# Nanobody replacements at the interface with a Mucispirillum FeoA-like protein

The target was the ferrous iron transporter FeoA-like domain-containing protein from Mucispirillum.

Target sequence: MKLSDAVANNTYIISSLSCDNHSDTLRISALGFIPGSKIKLLQSSPYKICVIGSGKIAISDNMADMINVEK

Starting nanobody, numbered sequentially along the chain: QVQLQQSGGGLVQAGGSLRLSCAASGRTSSIDFVGWFRQAPGKEREFVGGISLSEGDETYADSVRGRFTISRDDAKATVYLQMNSLKPEDTAVYYCATDKKTRRRGVNEYTFIWGQGTQVTVSS

In silico complex, binder last:
């Protein structure tokens, strides 16, 4: 499922990225969204806040649409 | 189809330098994104730096900006990570990765192909 559709207060594993090009892969991984890594979605609205490792990051719905997650 | 072989790690004193290598074999003509990542014991794998070979875009994590530089040798299908001014906090297993496109239900999806990892240890 897309991170954009994920339910808050859950931990997910990033399975793949749905990107248009390799520059998006570079940009998304630079923010910490790495295939195989765990993330916790703290908030889905009004914008998404994720915990990755020890850091928090706010992301747009457009970026969340590029990130596929499981569980 | 694509394999990544890493080399160049080791033990170095703080302030020192190392160069890591990531050599690709197989269908290397499809490689464009190459990223460097690191994982210290008990921590999640984190982004260090990356390059798009076709576009030349480079991105570095703030913790390494100005100290680490990505370079390449296209004839050898190899990407390098030059690490200068090394600090003890740079101690980790370093991984290179490339993306692999697959098509699912009419959608392009990218996963990563990883190198085997190279230990870098920086002593104070």
């Amino acid at each position: 499922m897309k991170l954009s559709d994920a339910v808050a207060n859950n931990t997910y594993i990033i399975s793949s990225l749905s990107c248009d090009n390799h520059s998006d892969t570079l940009r998304i991984s630079a923010l910490g969204f790495i295939p195989g890594s765990k993330i916790k979605l703290l908030q889905s609205s009004p914008y998404k806040i994720c915990v990755i490792g020890s850091g928090k990051i706010a992301i747009s719905d457009n970026m969340a649409d590029m990130i596929n997650v499981e569980k | 189809q694509v394999q990544l072989q890493q080399s160049g790690g080791g033990l170095v004193q703080a302030g020192g330098s190392l160069r890591l290598s990531c050599a690709a074999s197989g269908r290397t003509s499809s490689i464009d994104f190459v990223g460097w990542f690191r994982q210290a014991p008990g921590k999640e794998r984190e982004f260090v730096g990356g390059i798009s070979l076709s576009e030349g875009d480079e991105t570095y994590a703030d913790s390494v900006r100005g100290r680490f530089t990505i370079s390449r040798d296209d004839a050898k299908a190899t990407v390098y990570l030059q690490m200068n001014s090394l600090k003890p906090e740079d101690t980790a297993v370093y991984y290179c990765a490339t993306d692999k496109k697959t098509r699912r239900r009419g959608v392009n999806e990218y996963t990563f192909i990883w190198g085997q990892g190279t230990q870098v240890t920086v002593s104070s």

All structures and binding outcomes here came from computation, with no experimental measurement behind them.

## CDR2 and CDR3 along the target helix

The variant bearing E55D was predicted to engage the target far less tightly than the starting nanobody. Glu55 in CDR2 had hydrogen-bonded to Ser23 on the target helix, and the variant could not be placed reliably. Aspartate keeps the charge with a shorter reach, though that alone may not explain so large a loss.

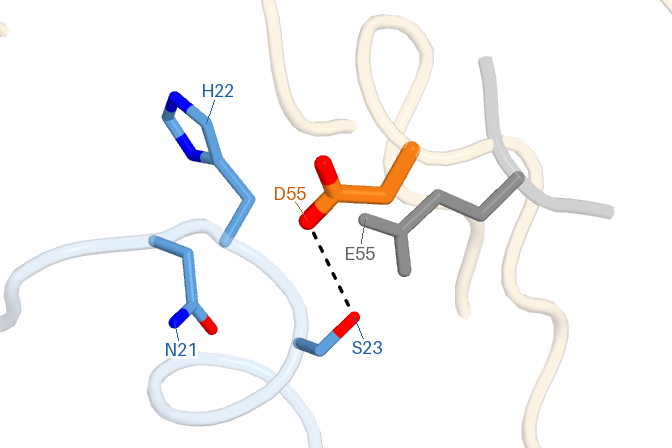
E55D is shown near target Asn21, His22 and Ser23, with the old side chain gray, the new one orange and target residues blue. Throughout, dashed lines are the polar contacts of just the one model drawn; a bond that most other predictions lack is treated as absent in the text.

D57E was a predicted gain for binding. Asp57 in CDR2 had only grazed target Ser23 and Leu26, whereas glutamate packed against Leu26, probably helped by its extra methylene. This variant became the parent sequence.

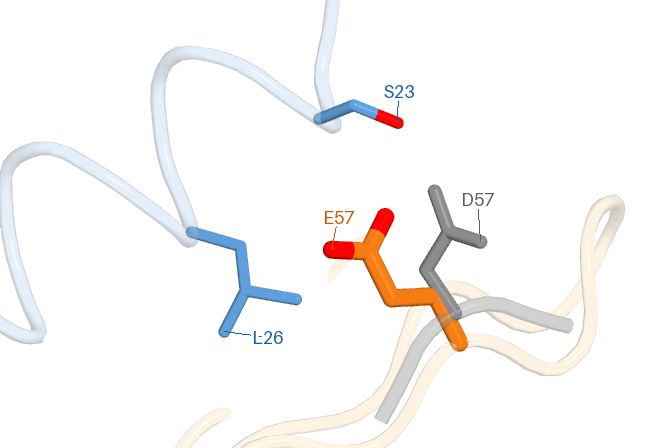
D57E is shown with target Ser23 and Leu26.

Introduced into that parent sequence, F112W produced a large loss in computed binding. Phe112 in CDR3 had lain against target Thr25 and Ser29 in the helix and Ile34 and Pro35 in a loop. Tryptophan gave no dependable complex, suggesting that its larger ring did not fit there.

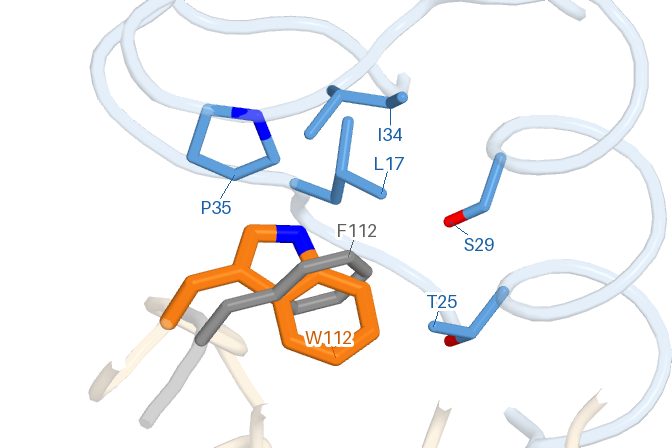
F112W is shown with target Leu17, Thr25, Ser29, Ile34 and Pro35.

With G50S, predicted binding came out much weaker than for the parent sequence. Gly50 in CDR2 had just brushed target Leu26, and serine left the binding mode uncertain. The position may have lacked room for a side chain or needed glycine's backbone freedom.

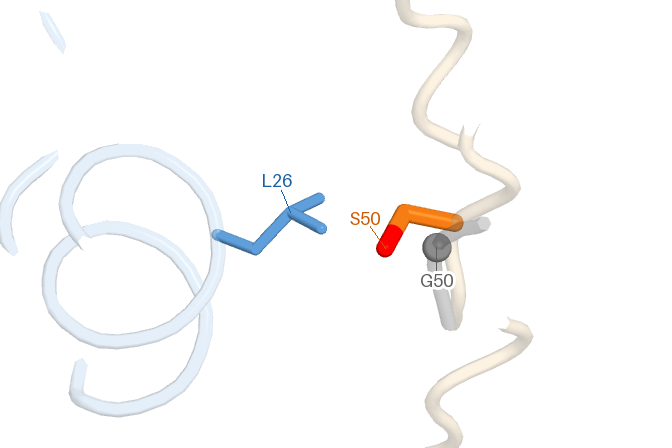
G50S is shown with target Leu26.

## CDR3 against the target strand and loop

The variant bearing D99N and Y110M, both in CDR3, was predicted to hold the target far less tightly than the parent sequence. Asp99 had packed against and hydrogen-bonded to target His22 and Thr25, while asparagine made no lasting contact. Met110 kept tyrosine's backbone hydrogen bond to target Leu17 and its packing on His22, but traded Cys19 and Asn21 for Thr25. The binder's Glu57 also left target Leu26 and hydrogen-bonded to Ser23. Losing the charge, the ring or both could have been responsible.

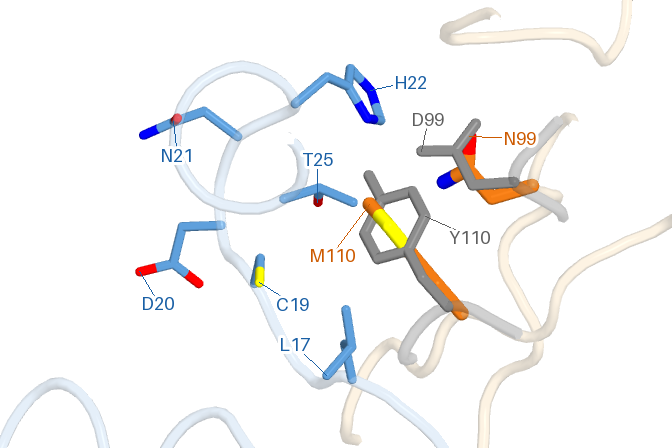
Y110M and D99N are shown with target Leu17, Cys19, Asp20, Asn21, His22 and Thr25.

Together, E109I and Y110F in CDR3 were a gain for modelled binding and were carried forward. Glu109 had only skimmed the target's strands, whereas isoleucine packed on Ser18. Phe110 kept the backbone bond to target Leu17 and the packing on Cys19, Asn21 and His22, adding Asp20 and Thr25. The binder's Thr111 lost target Ser16, and its Phe112 lost Ile34. Less polar side chains may have settled more closely here, but neither replacement was tested alone.

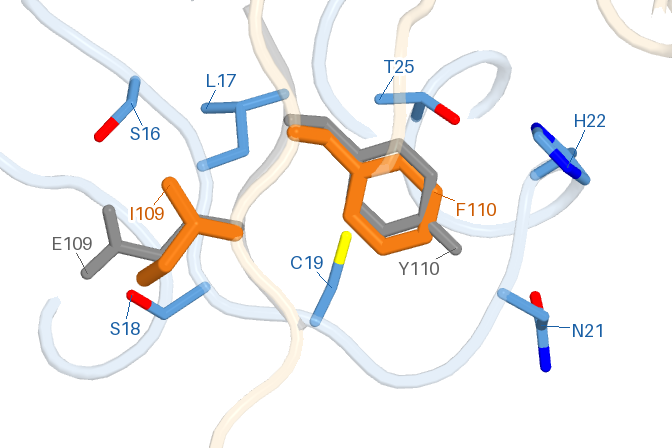
Y110F and E109I are shown with target Ser16, Leu17, Ser18, Cys19, Asn21, His22 and Thr25.

## The surface around target His22 and Leu26

In the updated parent sequence, F33T produced a loss in predicted binding. Threonine at this CDR1 position still touched target Leu26, as phenylalanine had, but the binder's Phe112 lost contact with target Ser29. The ring probably filled space and supported neighboring packing better than a small polar side chain.

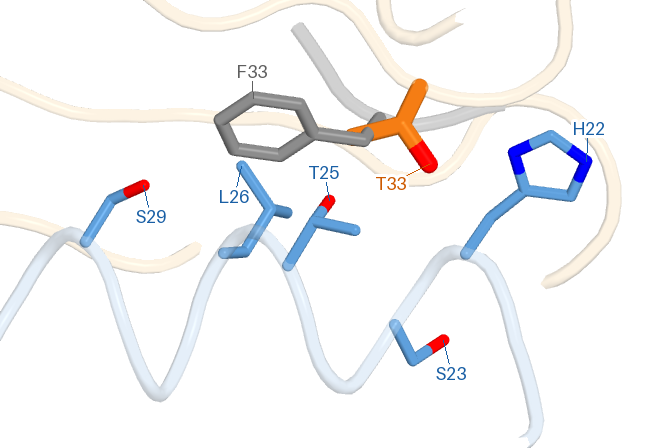
F33T is shown with target His22, Ser23, Thr25, Leu26 and Ser29.

With D32N in CDR1 and T59F in CDR2, computed binding came out weaker than for the parent sequence. Asn32 kept aspartate's packing on target His22 and added a hydrogen bond to it, while Phe59 touched Leu26 as threonine had. These contacts did not explain the loss, which could not be assigned to either replacement.

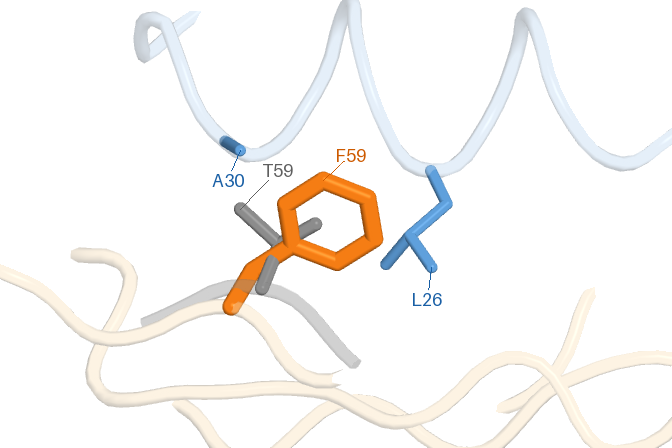
T59F is shown with target Leu26 and Ala30.

The variant bearing F110I and F112L was predicted to bind far less tightly than the parent sequence. In CDR3, Phe110 had covered target Cys19 through His22 and Thr25, and Phe112 had met Thr25, Ser29 and Pro35. Without both rings, no trustworthy arrangement emerged. Branched aliphatic side chains may have been poor substitutes for flat aromatic faces at one or both sites.

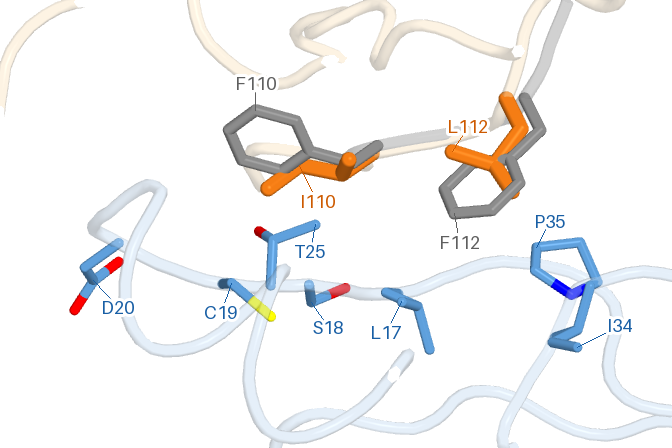
F110I and F112L are shown with target Leu17, Ser18, Cys19, Asp20, Thr25, Ile34 and Pro35.

T59R was a predicted gain for binding and joined the parent sequence. Threonine had packed only on target Leu26, while arginine also reached Arg27 and Ala30. This brought like charges together, but the binder's Glu57 formed a salt bridge with target Arg27, which may have offset the repulsion. The wider reach plausibly helped in this background, although the binder's Phe112 lost target Ser29.

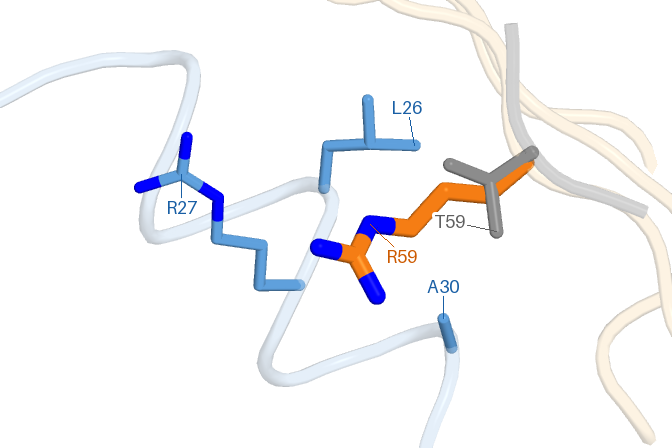
T59R is shown with target Leu26, Arg27 and Ala30.

Introduced into the new parent sequence, G50W produced a large loss in modelled binding. Glycine's light touch on target Leu26 gave way to a complex that could not be modelled with confidence. As with serine, the likely cause was crowding or backbone strain.

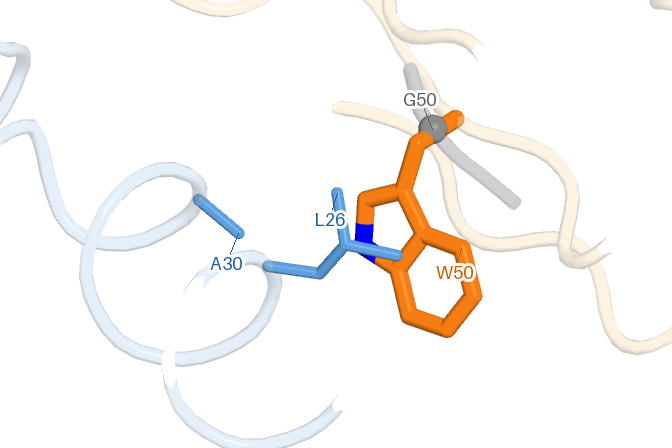
G50W is shown with target Leu26 and Ala30.

With D32H, predicted binding came out about equal to that of the parent sequence, which kept Asp32. Histidine packed on target His22 as aspartate had, and the binder's Phe112 regained target Ser29. This CDR1 contact apparently did not require a negative charge.

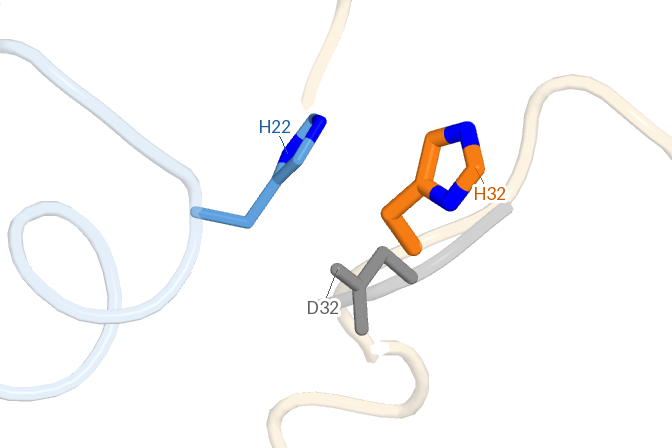
D32H is shown with target His22.

The variant bearing G50R and D99P was computed to engage the target far less tightly than the parent sequence. Gly50 had sat lightly against target Leu26 and Asp99 had bonded to His22 and Thr25, but the variant had no well-defined placement. Arginine added bulk at a sensitive site, while proline removed the carboxylate and constrained the CDR3 backbone. Either might have been enough.

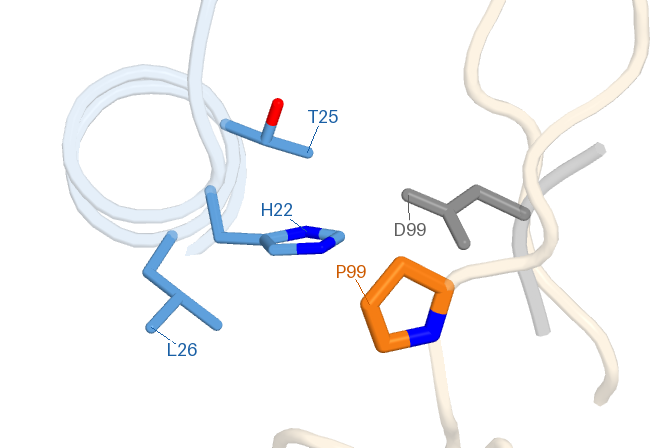
D99P is shown with target His22, Thr25 and Leu26.

S52I was a gain for predicted binding and was adopted. Ser52 in CDR2 had made only glancing contact with target Ser23 and Leu26. Isoleucine packed on both and on His22, probably filling a gap against the helix. The binder's Glu57 took over the hydrogen bond to target Ser23 from Glu55, and its Arg59 lost target Ala30.

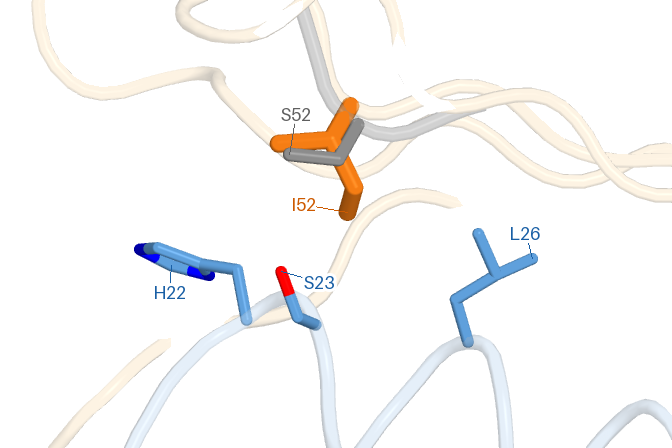
S52I is shown with target His22, Ser23 and Leu26.

## The CDR3 strand contact and the helix flank

Placed in this parent sequence, F110L produced a large loss in computed binding. Leucine kept the backbone bond to target Leu17 and packed on Leu17 and Cys19, but gave up Asp20, Asn21 and His22. The binder's Asn108 lost its hydrogen bonds to the backbone of target Cys19 and Asp20, and its Ile109 left Ser18. Binder Phe33 gained target His22 without making up the difference. This single replacement suggested that the ring at 110 held the adjoining stretch of CDR3 in place.

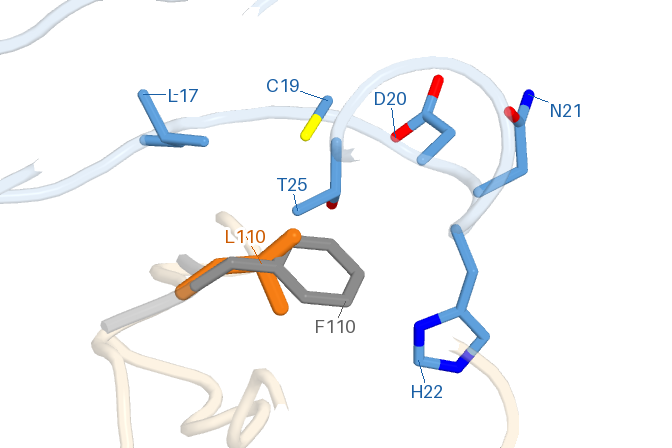
F110L is shown with target Leu17, Cys19, Asp20, Asn21, His22 and Thr25.

With E55G, modelled binding came out about equal to that of the parent sequence, so Glu55 stayed. By then it only grazed target Ser23, and glycine made no persistent contact. The contrast with E55D may have reflected Glu57 now supplying the Ser23 hydrogen bond, or a problem specific to aspartate.

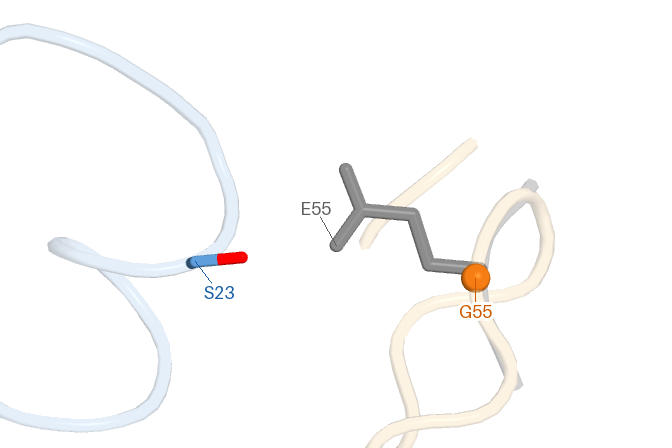
E55G is shown with target Ser23.

The variant bearing F33I and G50A was predicted to bind far less tightly than the parent sequence. Phe33 had packed on target Thr25 and Leu26, with Gly50 at the edge of Leu26, and the variant yielded no reliable complex. Both positions had been sensitive to single replacements, so either could have contributed.

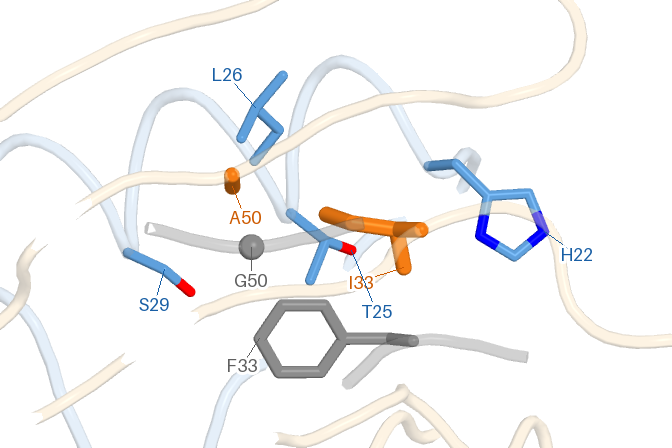
F33I and G50A are shown with target His22, Thr25, Leu26 and Ser29.

I109V was predicted to be binding-neutral and was not kept. Isoleucine had packed on target Ser18, whereas the shorter valine only brushed Ser16, Leu17, Ser18 and Asn68. That packing therefore seemed to contribute little.

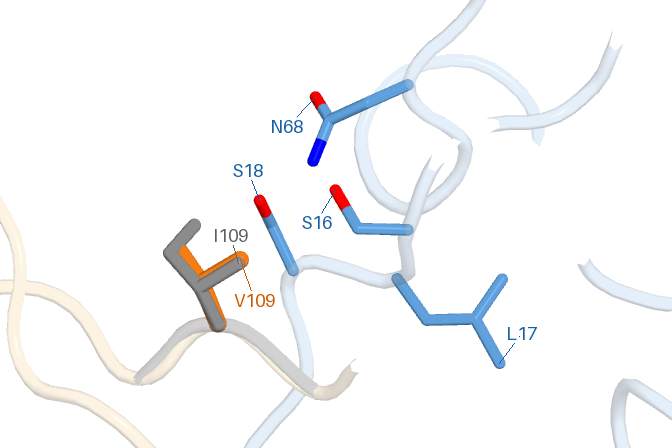
I109V is shown with target Ser16, Leu17, Ser18 and Asn68.

Introduced into the parent sequence, the reversion R59T produced no net change in predicted binding, and Arg59 remained. Threonine kept target Leu26 while dropping both the packing and the like-charge approach to Arg27. Arginine's earlier advantage may have faded once it lost target Ala30 in the Ile52 background.

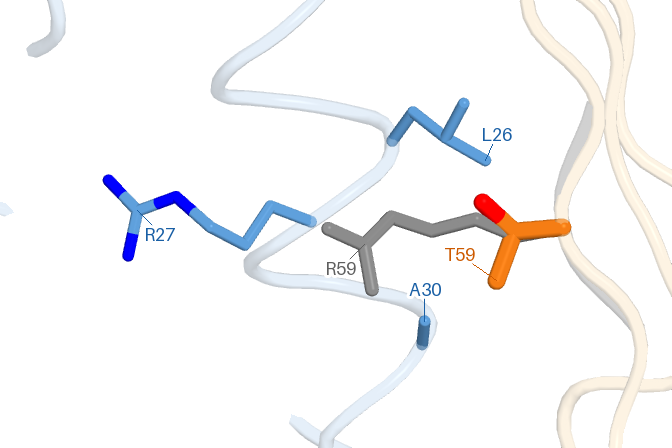
R59T is shown with target Leu26, Arg27 and Ala30.

## The assembled interface

The best design carried S52I, D57E, T59R, E109I and Y110F. It was predicted to bind far better than the starting nanobody, through a confidently modelled interface.

Final sequence: QVQLQQSGGGLVQAGGSLRLSCAASGRTSSIDFVGWFRQAPGKEREFVGGIILSEGEERYADSVRGRFTISRDDAKATVYLQMNSLKPEDTAVYYCATDKKTRRRGVNIFTFIWGQGTQVTVSS

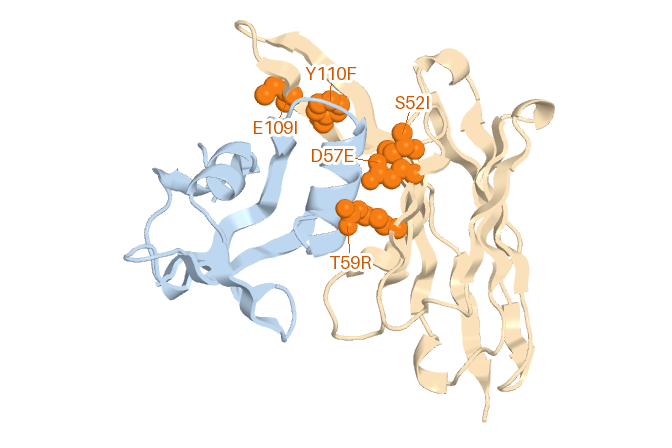
The whole final complex is shown with the target pale blue, the binder pale orange and side chains that differ from the start as orange spheres.

## What the target asks of a binder

The predictions favored close packing along the target helix from His22 to Ala30, especially around Leu26. On the binder, that meant an aromatic Phe33, a hydrophobic Ile52, and a Glu57 long enough to touch target Leu26, hydrogen-bond to Ser23 and pair with Arg27. Framework Phe37, Phe47 and Trp114 covered the helix and target Ile34, and framework Glu44 met target Gly53, but none was varied.

In CDR3, the models favored phenylalanine at 110 over the target's Cys19 to His22 stretch, alongside backbone bonds from Phe110 to target Leu17 and from Asn108 to target Cys19 and Asp20. They also favored Phe112 against target Thr25 and Pro35. Asp99, bonded to target His22 and Thr25, looked worth keeping, though it was never replaced alone.

Binder positions 32, 55, 59 and 109 tolerated histidine, glycine, threonine and valine respectively, in the backgrounds tested. The predictions argued against adding a side chain at 50, enlarging 112 to tryptophan, giving up the rings at 33 or 110, and shortening Glu55 to aspartate while it supplied the hydrogen bond to target Ser23.